# Designing a nanobody against bacterial cytochrome c oxidase subunit II

This site on bacterial cytochrome c oxidase subunit II mixes greasy and charged side chains on a surface built mostly from loops. Leucine, valine and phenylalanine lie among aspartates, a histidine and an arginine. A binder has to cover the nonpolar groups while compensating the polar ones for the water it displaces.

Target sequence: MKRRAFLALLVASAAWADEPAPRVIPISARKFEFSPAELELKLGEPVVLELTTEDVHMGFDAPALGLHADILPGRVARVPFTPDKPGSFEFACDVFCGSGHEEMSGVIKVRS

Starting binder, a 112-residue nanobody (VHH): EVQLVESGGGLVQAGGSLRLSCVASGIIFEDNINAWYRQPPGNERDWVATIFGEGTFYADSVKGRFTVSRDNAKNTLYLQMNSLEPEDTATYYCWDKRGNIWGQGTLVTVSS

Structure prediction before any mutation:
């Protein structure tokens, strides 16, 4: 058997691996708001959400994007993603944090 | 039927200790996020402590005095409360994030 089987794998070695570093977006949670509460992203733009809480255990849930994190005092929750569809996508706190909890939300806008 | 049942509350003098237990049925605590909350008389429910994976997290007012732990074999969440103060007087609630389920609460009264 000659060394013919290796050739097909080497031809693809010129593929590009030029991904830009992800944009880091800090989001601070406190009773009863996210700051910022609105993000504007570009389709295909890799990002990392860096979530912190100023007071209590908080949640981050964006179910239409499949994103979720728990935000605990003293640690940064990191949520990497690359938007793959345009639109407006709501996120909300899904951990009880007090009387203003039900209105604690924001929007991720992804433009083409 | 899913239930969380807290126990171990009672009357204790300032400086004393209590251990609260929360037994789950119909759900499994392992690999989940569980927390203790408390509701002081005339106030809203406040976060106390969370266990998440191998990490434990505490409200500032209870750090160094309270310890949250979980026994997965017994499906039981614990809160060890030491150096109790009158301000710790509250109904204590167990919470399960996956089911978003609360127990009925157990009353802790700390006398001066």
């Amino acid at each position: 058997m000659k060394r013919r089987a290796f050739l097909a794998l080497l031809v693809a070695s010129a593929a590009w691996a030029d991904e830009p570093a992800p944009r880091v977006i800090p989001i601070s949670a406190r009773k009863f708001e996210f700051s910022p509460a609105e993000l504007e992203l570009k389709l295909g733009e890799p990002v990392v959400l860096e979530l912190t809480t100023e007071d209590v255990h908080m949640g981050f849930d964006a179910p239409a994007l499949g994103l979720h994190a728990d935000i605990l005092p003293g640690r940064v929750a990191r949520v990497p993603f690359t938007p793959d569809k345009p639109g407006s996508f709501e996120f909300a706190c899904d951990v009880f944090c007090g009387s203003g909890h039900e209105e604690m939300s924001g929007v991720i806008k992804v433009r083409s | 039927e899913v239930q969380l049942v807290e126990s171990g509350g009672g009357l204790v003098q300032a400086g004393g200790s209590l251990r609260l237990s929360c037994v789950a049925s119909g759900i499994i605590f392992e690999d989940n996020i569980n927390a203790w909350y408390r509701q002081p008389p005339g106030n809203e429910r406040d976060w106390v402590a969370t266990i998440f994976g191998e990490g434990t997290f505490y409200a500032d007012s209870v750090k160094g005095r309270f310890t949250v732990s979980r026994d997965n074999a017994k499906n039981t969440l614990y809160l060890q409360m030491n150096s109790l103060e009158p301000e710790d007087t509250a109904t204590y609630y167990c919470w399960d994030k996956r089911g978003n389920i609360w127990g009925q609460g157990t009353l802790v009264t700390v006398s001066s």

All structures and binding effects described here are computed predictions, and none has been measured. Numbering runs sequentially along each chain and follows no antibody scheme.

In the starting model, binder I33 in CDR1 rests against target D70. In CDR2, T50, F52 and F57 gather around target L72, while in CDR3, W95 and K97 meet target V95. The framework adds contacts of its own, several with target F96. Each round edits the parent sequence, meaning the best design so far, and is compared with it.

## The CDR2 aromatics and the CDR3 lysine

Round 1 makes F57L in CDR2, and the variant's predicted grip on the target loosens sharply. The parent's phenylalanine lies against target L72 and R75, but with leucine the binder cannot be placed reliably. Leucine keeps the hydrophobicity and gives up the flat ring, so shape may matter here.

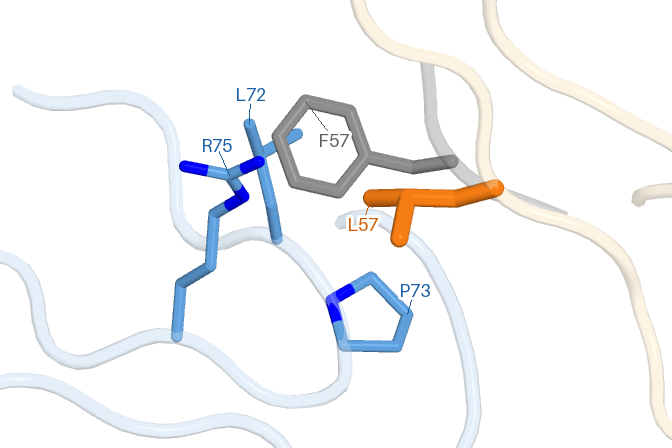
F57L beside target L72, P73 and R75, with the old side chain gray, the new one orange and target residues blue. Each close-up shows one of several predicted models, with close polar atoms joined by dashes; a bond that most other predictions lack is treated as absent in the text.

In round 2, K97L in CDR3 is thought to leave the binder much less able to bind the target. The lysine forms salt bridges with target D70 and D94, hydrogen-bonds to target H68 and touches target V95. The variant has no dependable binding mode, plausibly because leucine offers nothing to the two carboxylates.

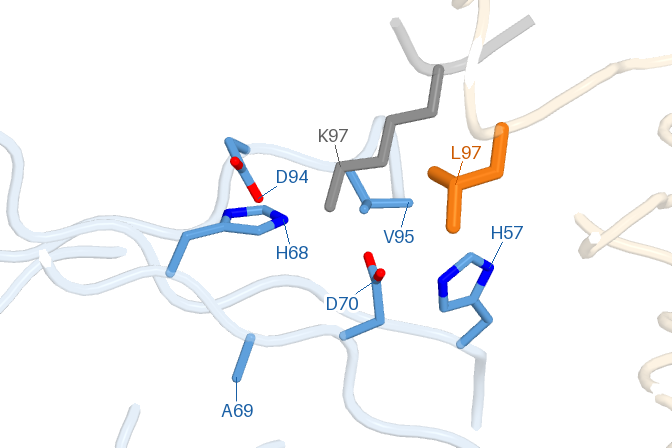
K97L among target H68, D70, D94 and V95.

Round 3 puts F57Q in the binder: likely a far poorer binder than the parent sequence. Glutamine still touches target L72 and adds a hydrogen bond to the backbone of target P73, but drops the contact with target R75. Elsewhere, binder W95 gains contact with target H57, while hydrogen bonds disappear between binder Y37 and the target F96 backbone, and between binder K97 and target H68. The new polar contact apparently cannot replace the ring.

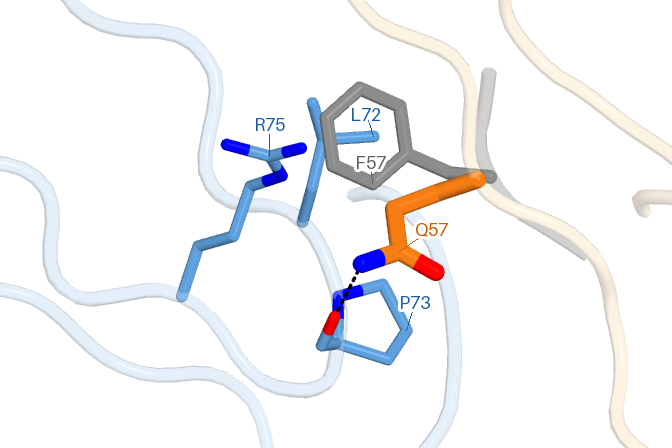
F57Q with target L72, P73 and R75.

Carrying F52W+G55E in CDR2, the round 4 design is probably a stronger binder than the parent sequence. Tryptophan covers target D70 and L72 as phenylalanine did, with a broader ring. Glycine had no steady contact, whereas glutamate forms a salt bridge with target R75. Binder W95 also picks up target H57. Either the larger surface or the charge pair could explain the gain, since neither edit is tested alone. Both enter the parent sequence.

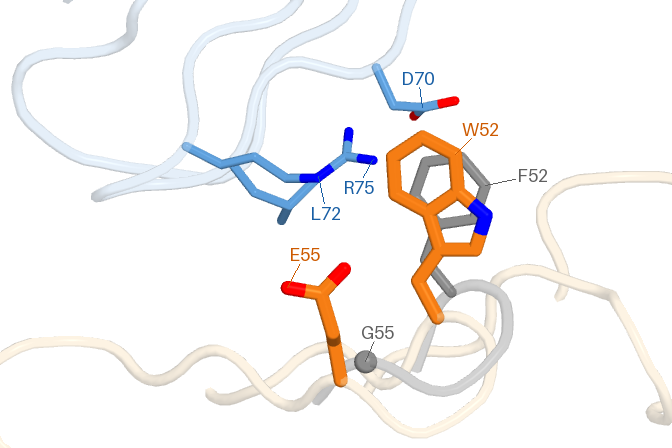
F52W+G55E with target D70, L72 and R75.

## CDR1 and the patch around target L72

In round 5, I33Y+F57L yields a binder expected to grip the target far less firmly than the parent sequence. Before the edits, binder I33 touches target D70 and binder F57 covers target L72 and R75. Afterwards, no trustworthy complex emerges, and this round alone cannot divide the loss between the edits.

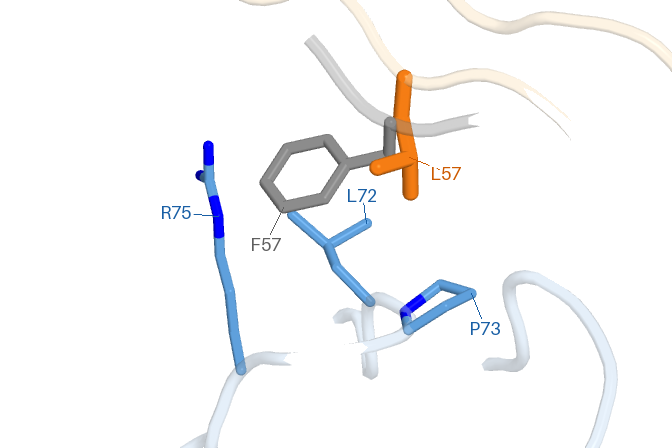
The F57L edit near target L72, P73 and R75.

Round 6 tries F57W, and the modelled grip neither tightens nor loosens appreciably. Tryptophan keeps target L72 and touches target P73 in place of R75, while binder E55 loses its salt bridge to that arginine. Another aromatic ring seems acceptable here, with the new packing perhaps offsetting the lost contacts. The parent sequence keeps F57.

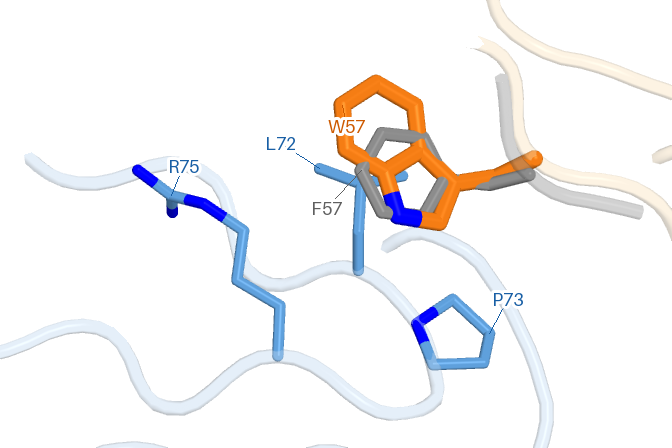
F57W beside target L72, P73 and R75.

In round 7, F57L alone is thought to leave the current binder much less able to bind. The ring's packing against target L72 and R75 again gives way to an uncertain placement. Having W52 and E55 in the binder does not appear to make leucine an adequate substitute.

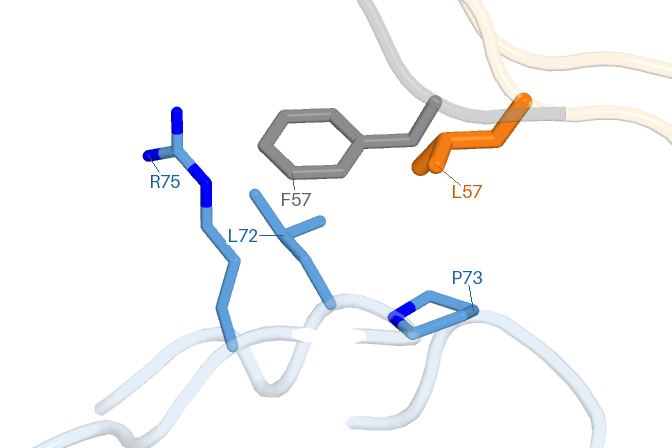
F57L with target L72, P73 and R75.

Round 8 puts I33Y alone in CDR1: likely a far poorer binder than the parent sequence. Where isoleucine touched target D70, tyrosine lies against target H57 and hydrogen-bonds to it. Binder W52 also loses contact with target L72. The bulkier side chain may shift the binder enough to spoil neighbouring packing, outweighing the added hydrogen bond.

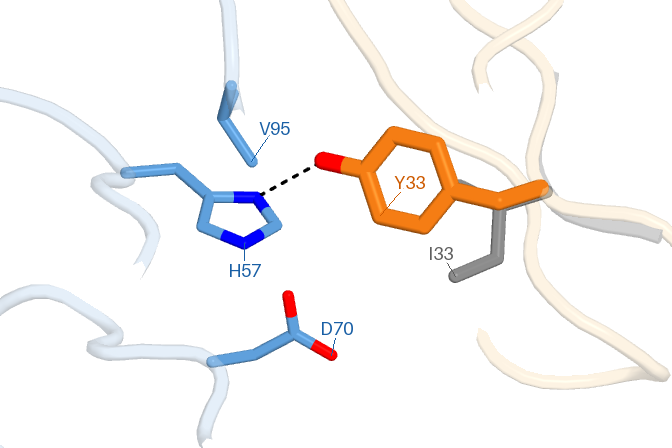
I33Y near target H57, D70 and V95, with the old binder laid onto the new pose.

Carrying F57S, the round 9 design is probably a weaker binder than the parent sequence. Serine still touches target L72 but no longer reaches target R75. Binder W52 loses target L72 and binder W95 loses target H57, suggesting that the ring helps seat other side chains. The contacts do not explain why serine costs less than leucine.

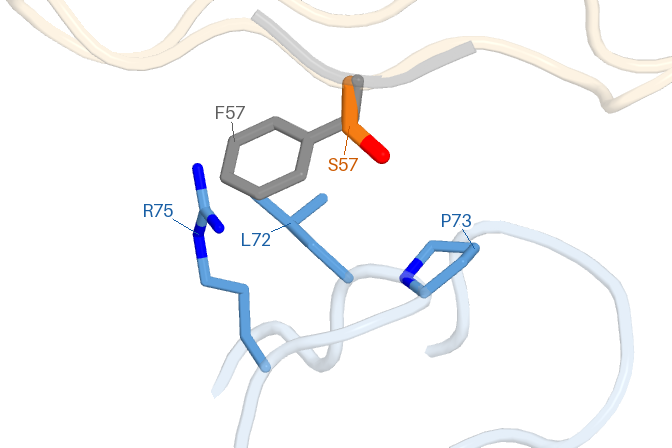
F57S beside target L72, P73 and R75.

## Around the target's aspartates, H57 and R75

In round 10, W95Y+K97A in CDR3 yields a binder predicted to grip far less firmly than the parent sequence. In the parent, W95 lies against target H57 and V95, while K97 pairs with target D70 and touches target V95. Tyrosine only grazes target D94, V95 and F96, and alanine scarcely reaches target H57 and D70. The loop loses both bulk and charge, and the share due to each edit is unknown.

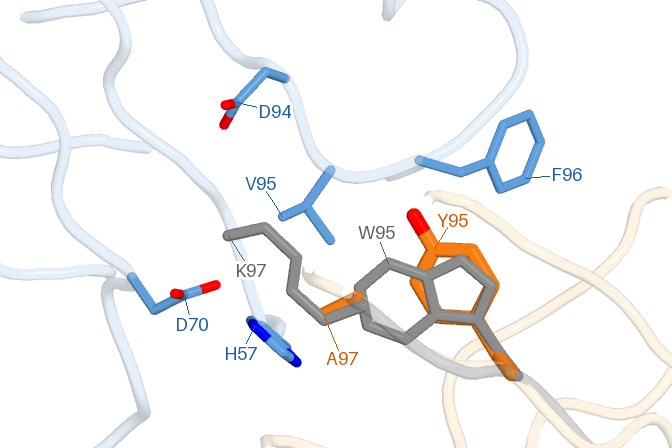
W95Y+K97A among target H57, D70, D94, V95 and F96.

Round 11 applies K97L to the current parent, and the computed grip loosens greatly. Leucine cannot reproduce the lysine's salt bridge with target D70, and the binder finds no reliable position. As in round 2, a purely nonpolar side chain seems ill suited to this acidic patch, even with target V95 nearby.

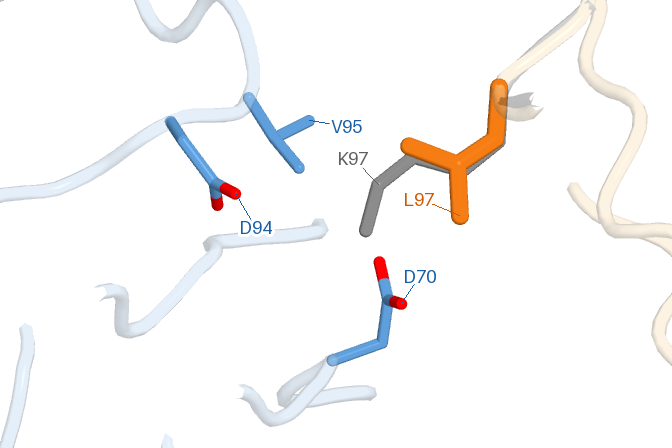
K97L near target D70, D94 and V95, with the variant laid onto the earlier design's pose.

In round 12, T50L in CDR2 is thought to leave the binder far less able to bind. Threonine hydrogen-bonds to target H57 and fits against both that histidine and target L72. With leucine, the complex is too uncertain to read contacts from. The missing hydroxyl, the extra bulk or both could be responsible.

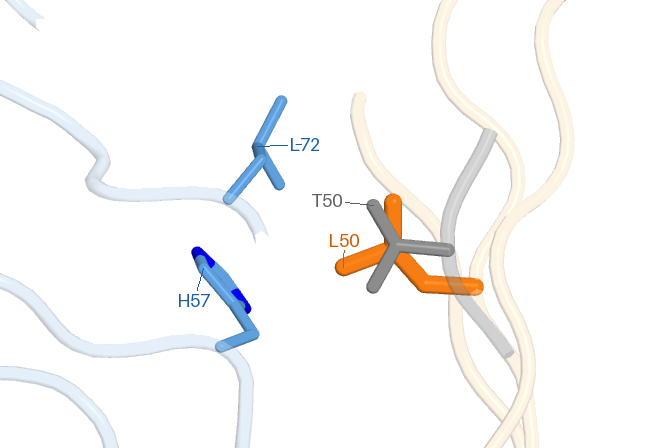
T50L with target H57 and L72.

Round 13 puts F57R in the binder: likely a poorer binder than the parent sequence. Arginine lies along target L72 and P73 and hydrogen-bonds to the proline's backbone. However, it brings a positive charge close to target R75, which previously had a neutral ring against it. Binder D46 also loses its salt bridge with target K31. Repulsion may add to the cost of removing the ring.

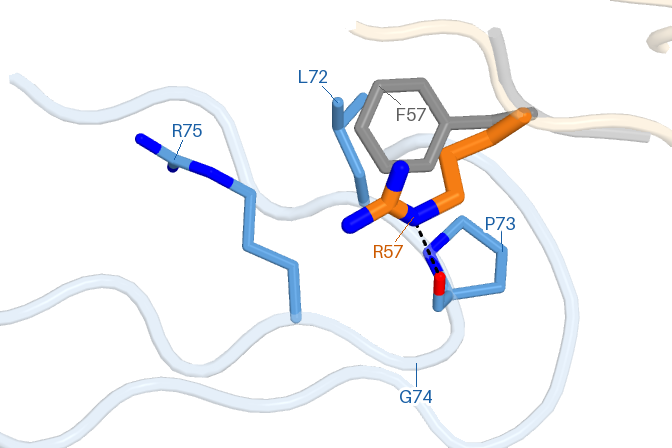
F57R beside target L72, P73, G74 and R75.

Carrying K97R, the round 14 design is probably a stronger binder than the parent sequence. In this parent, lysine touches target V95 and pairs only with target D70. Arginine keeps both contacts, packs against D70 as well, and reaches target D94 with a salt bridge and a hydrogen bond to its backbone. Its broad guanidinium group can donate hydrogen bonds in several directions, which likely suits a position between two aspartates. R97 joins W52 and E55 in the parent sequence.

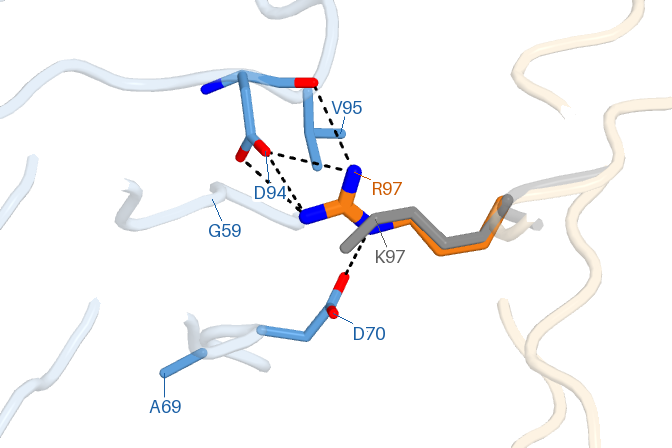
K97R among target G59, A69, D70, D94 and V95.

## Where CDR1, CDR2 and CDR3 meet target H57 and D70

In round 15, I33Y yields a binder expected to grip much less firmly than the new parent sequence. Isoleucine rests on target D70 in the parent, but the tyrosine variant has no convincing placement. The result agrees with round 8 and may reflect limited room at this position.

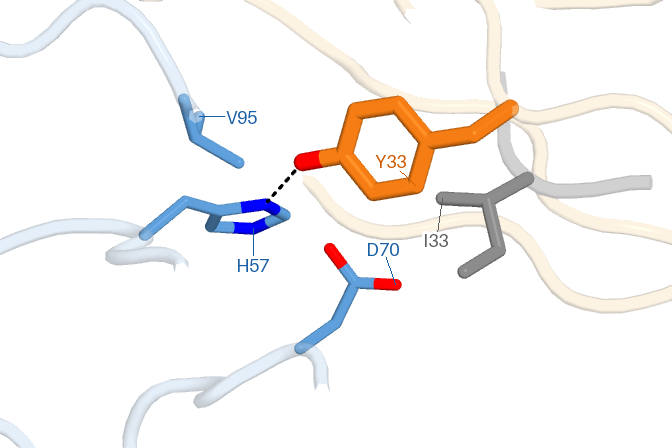
I33Y with target H57, D70 and V95.

Round 16 makes T50P+R97T, and the predicted grip loosens severely. No reliable complex is obtained. Proline lacks the hydroxyl that threonine offers target H57, and threonine at binder position 97 is short and uncharged where arginine bridged target D70 and D94. Either edit could be damaging, and their effects are not separated.

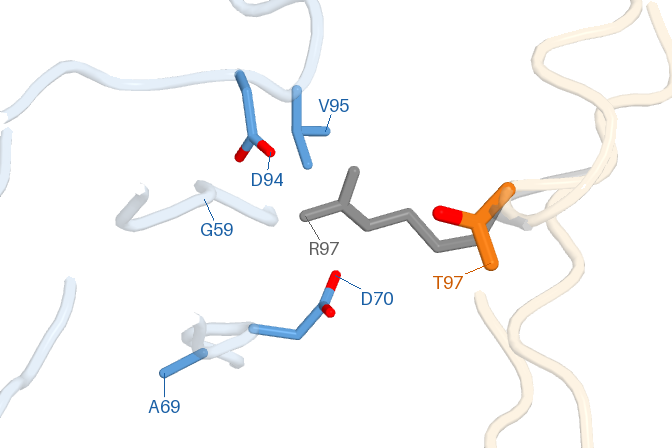
R97T near target D70, D94 and V95, with the variant laid onto the earlier design's pose.

In round 17, I33V+R97Y is thought to leave the binder far less able to bind. Both original residues touch target D70, and the variant's position on the target is unresolved. Valine trims the CDR1 side chain, while tyrosine removes the charge facing the aspartates. Charge loss would fit the K97L results, but I33V is never tested alone.

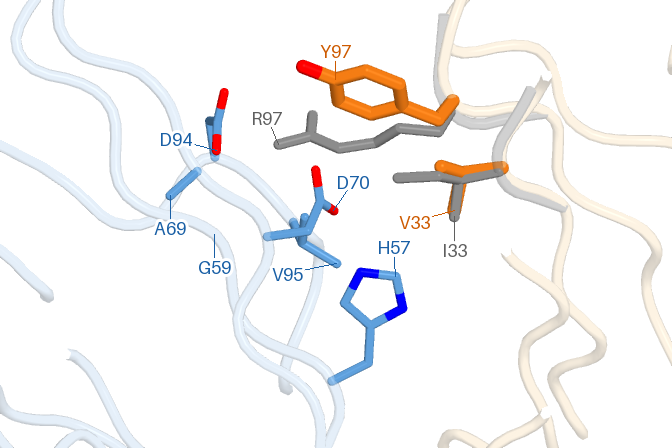
I33V+R97Y near target H57, D70, D94 and V95, with the variant laid onto the earlier design's pose.

Round 18 puts T50V+R97K in the binder: likely a far poorer binder than the parent sequence. Valine is close to threonine in size, yet loses the hydrogen bond to target H57 and only brushes that residue and target L72. Lysine still pairs with target D70 and D94 but lacks arginine's backbone hydrogen bond. The drop is larger than the gain from K97R in round 14, which suggests that losing the hydroxyl also contributes.

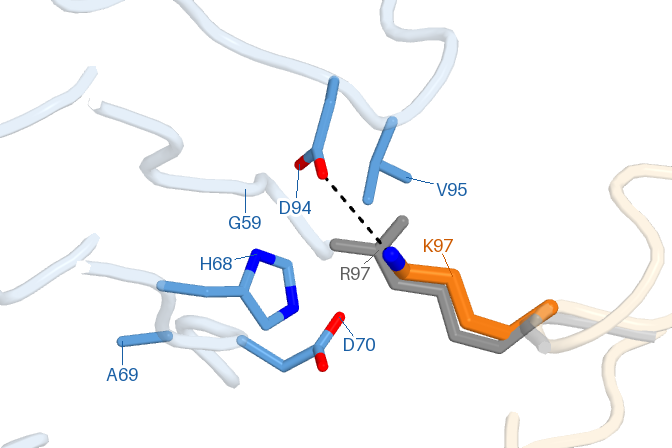
R97K among target H68, D70, D94 and V95.

## The whole interface

The best design is the round 14 sequence, which carries F52W+G55E+K97R. It is predicted to bind far better than the starting nanobody, and its interface is modelled with confidence.

Final sequence: EVQLVESGGGLVQAGGSLRLSCVASGIIFEDNINAWYRQPPGNERDWVATIWGEETFYADSVKGRFTVSRDNAKNTLYLQMNSLEPEDTATYYCWDRRGNIWGQGTLVTVSS

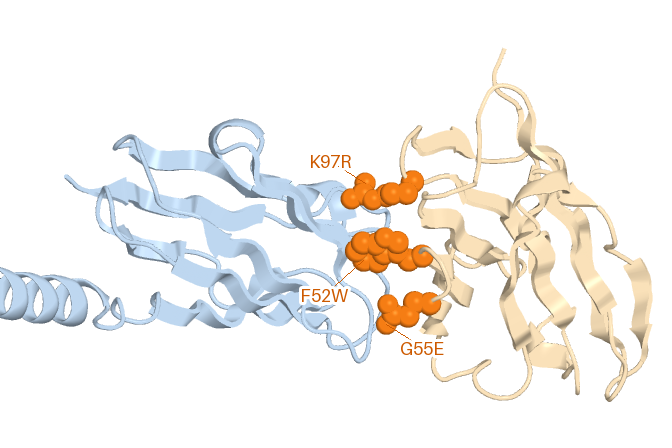
The final complex, with the target pale blue, the binder pale orange and the side chains changed by F52W+G55E+K97R as orange spheres.

The predictions favor a long, positively charged side chain at binder position 97, facing target D70 and D94, with arginine ahead of lysine. At binder position 57 they favor an aromatic ring against target L72, with phenylalanine and tryptophan about equal. Nearby, binder W52 and E55 are favored as a pair, the ring covering target D70, L72 and R75 and the carboxylate pairing with that arginine.

The favored design also keeps a small hydroxyl-bearing T50 against target H57, an aliphatic I33 against target D70, and a large aromatic W95 over target H57 and V95, though W95 is only ever edited alongside another position. Its framework supplies further contacts that no round tests: E44 with target G98 and S99, R45 with target F96, D46 with target K31, and W47 with target V56, H57 and P73.

In the binder, the predictions argue against removing the charge at 97, placing tyrosine at 33, making 50 nonpolar, or replacing the ring at 57 with an aliphatic, polar or positively charged side chain. They also caution against trading existing packing for a new hydrogen bond, since F57Q, F57R and I33Y can each make one and are all expected to weaken binding.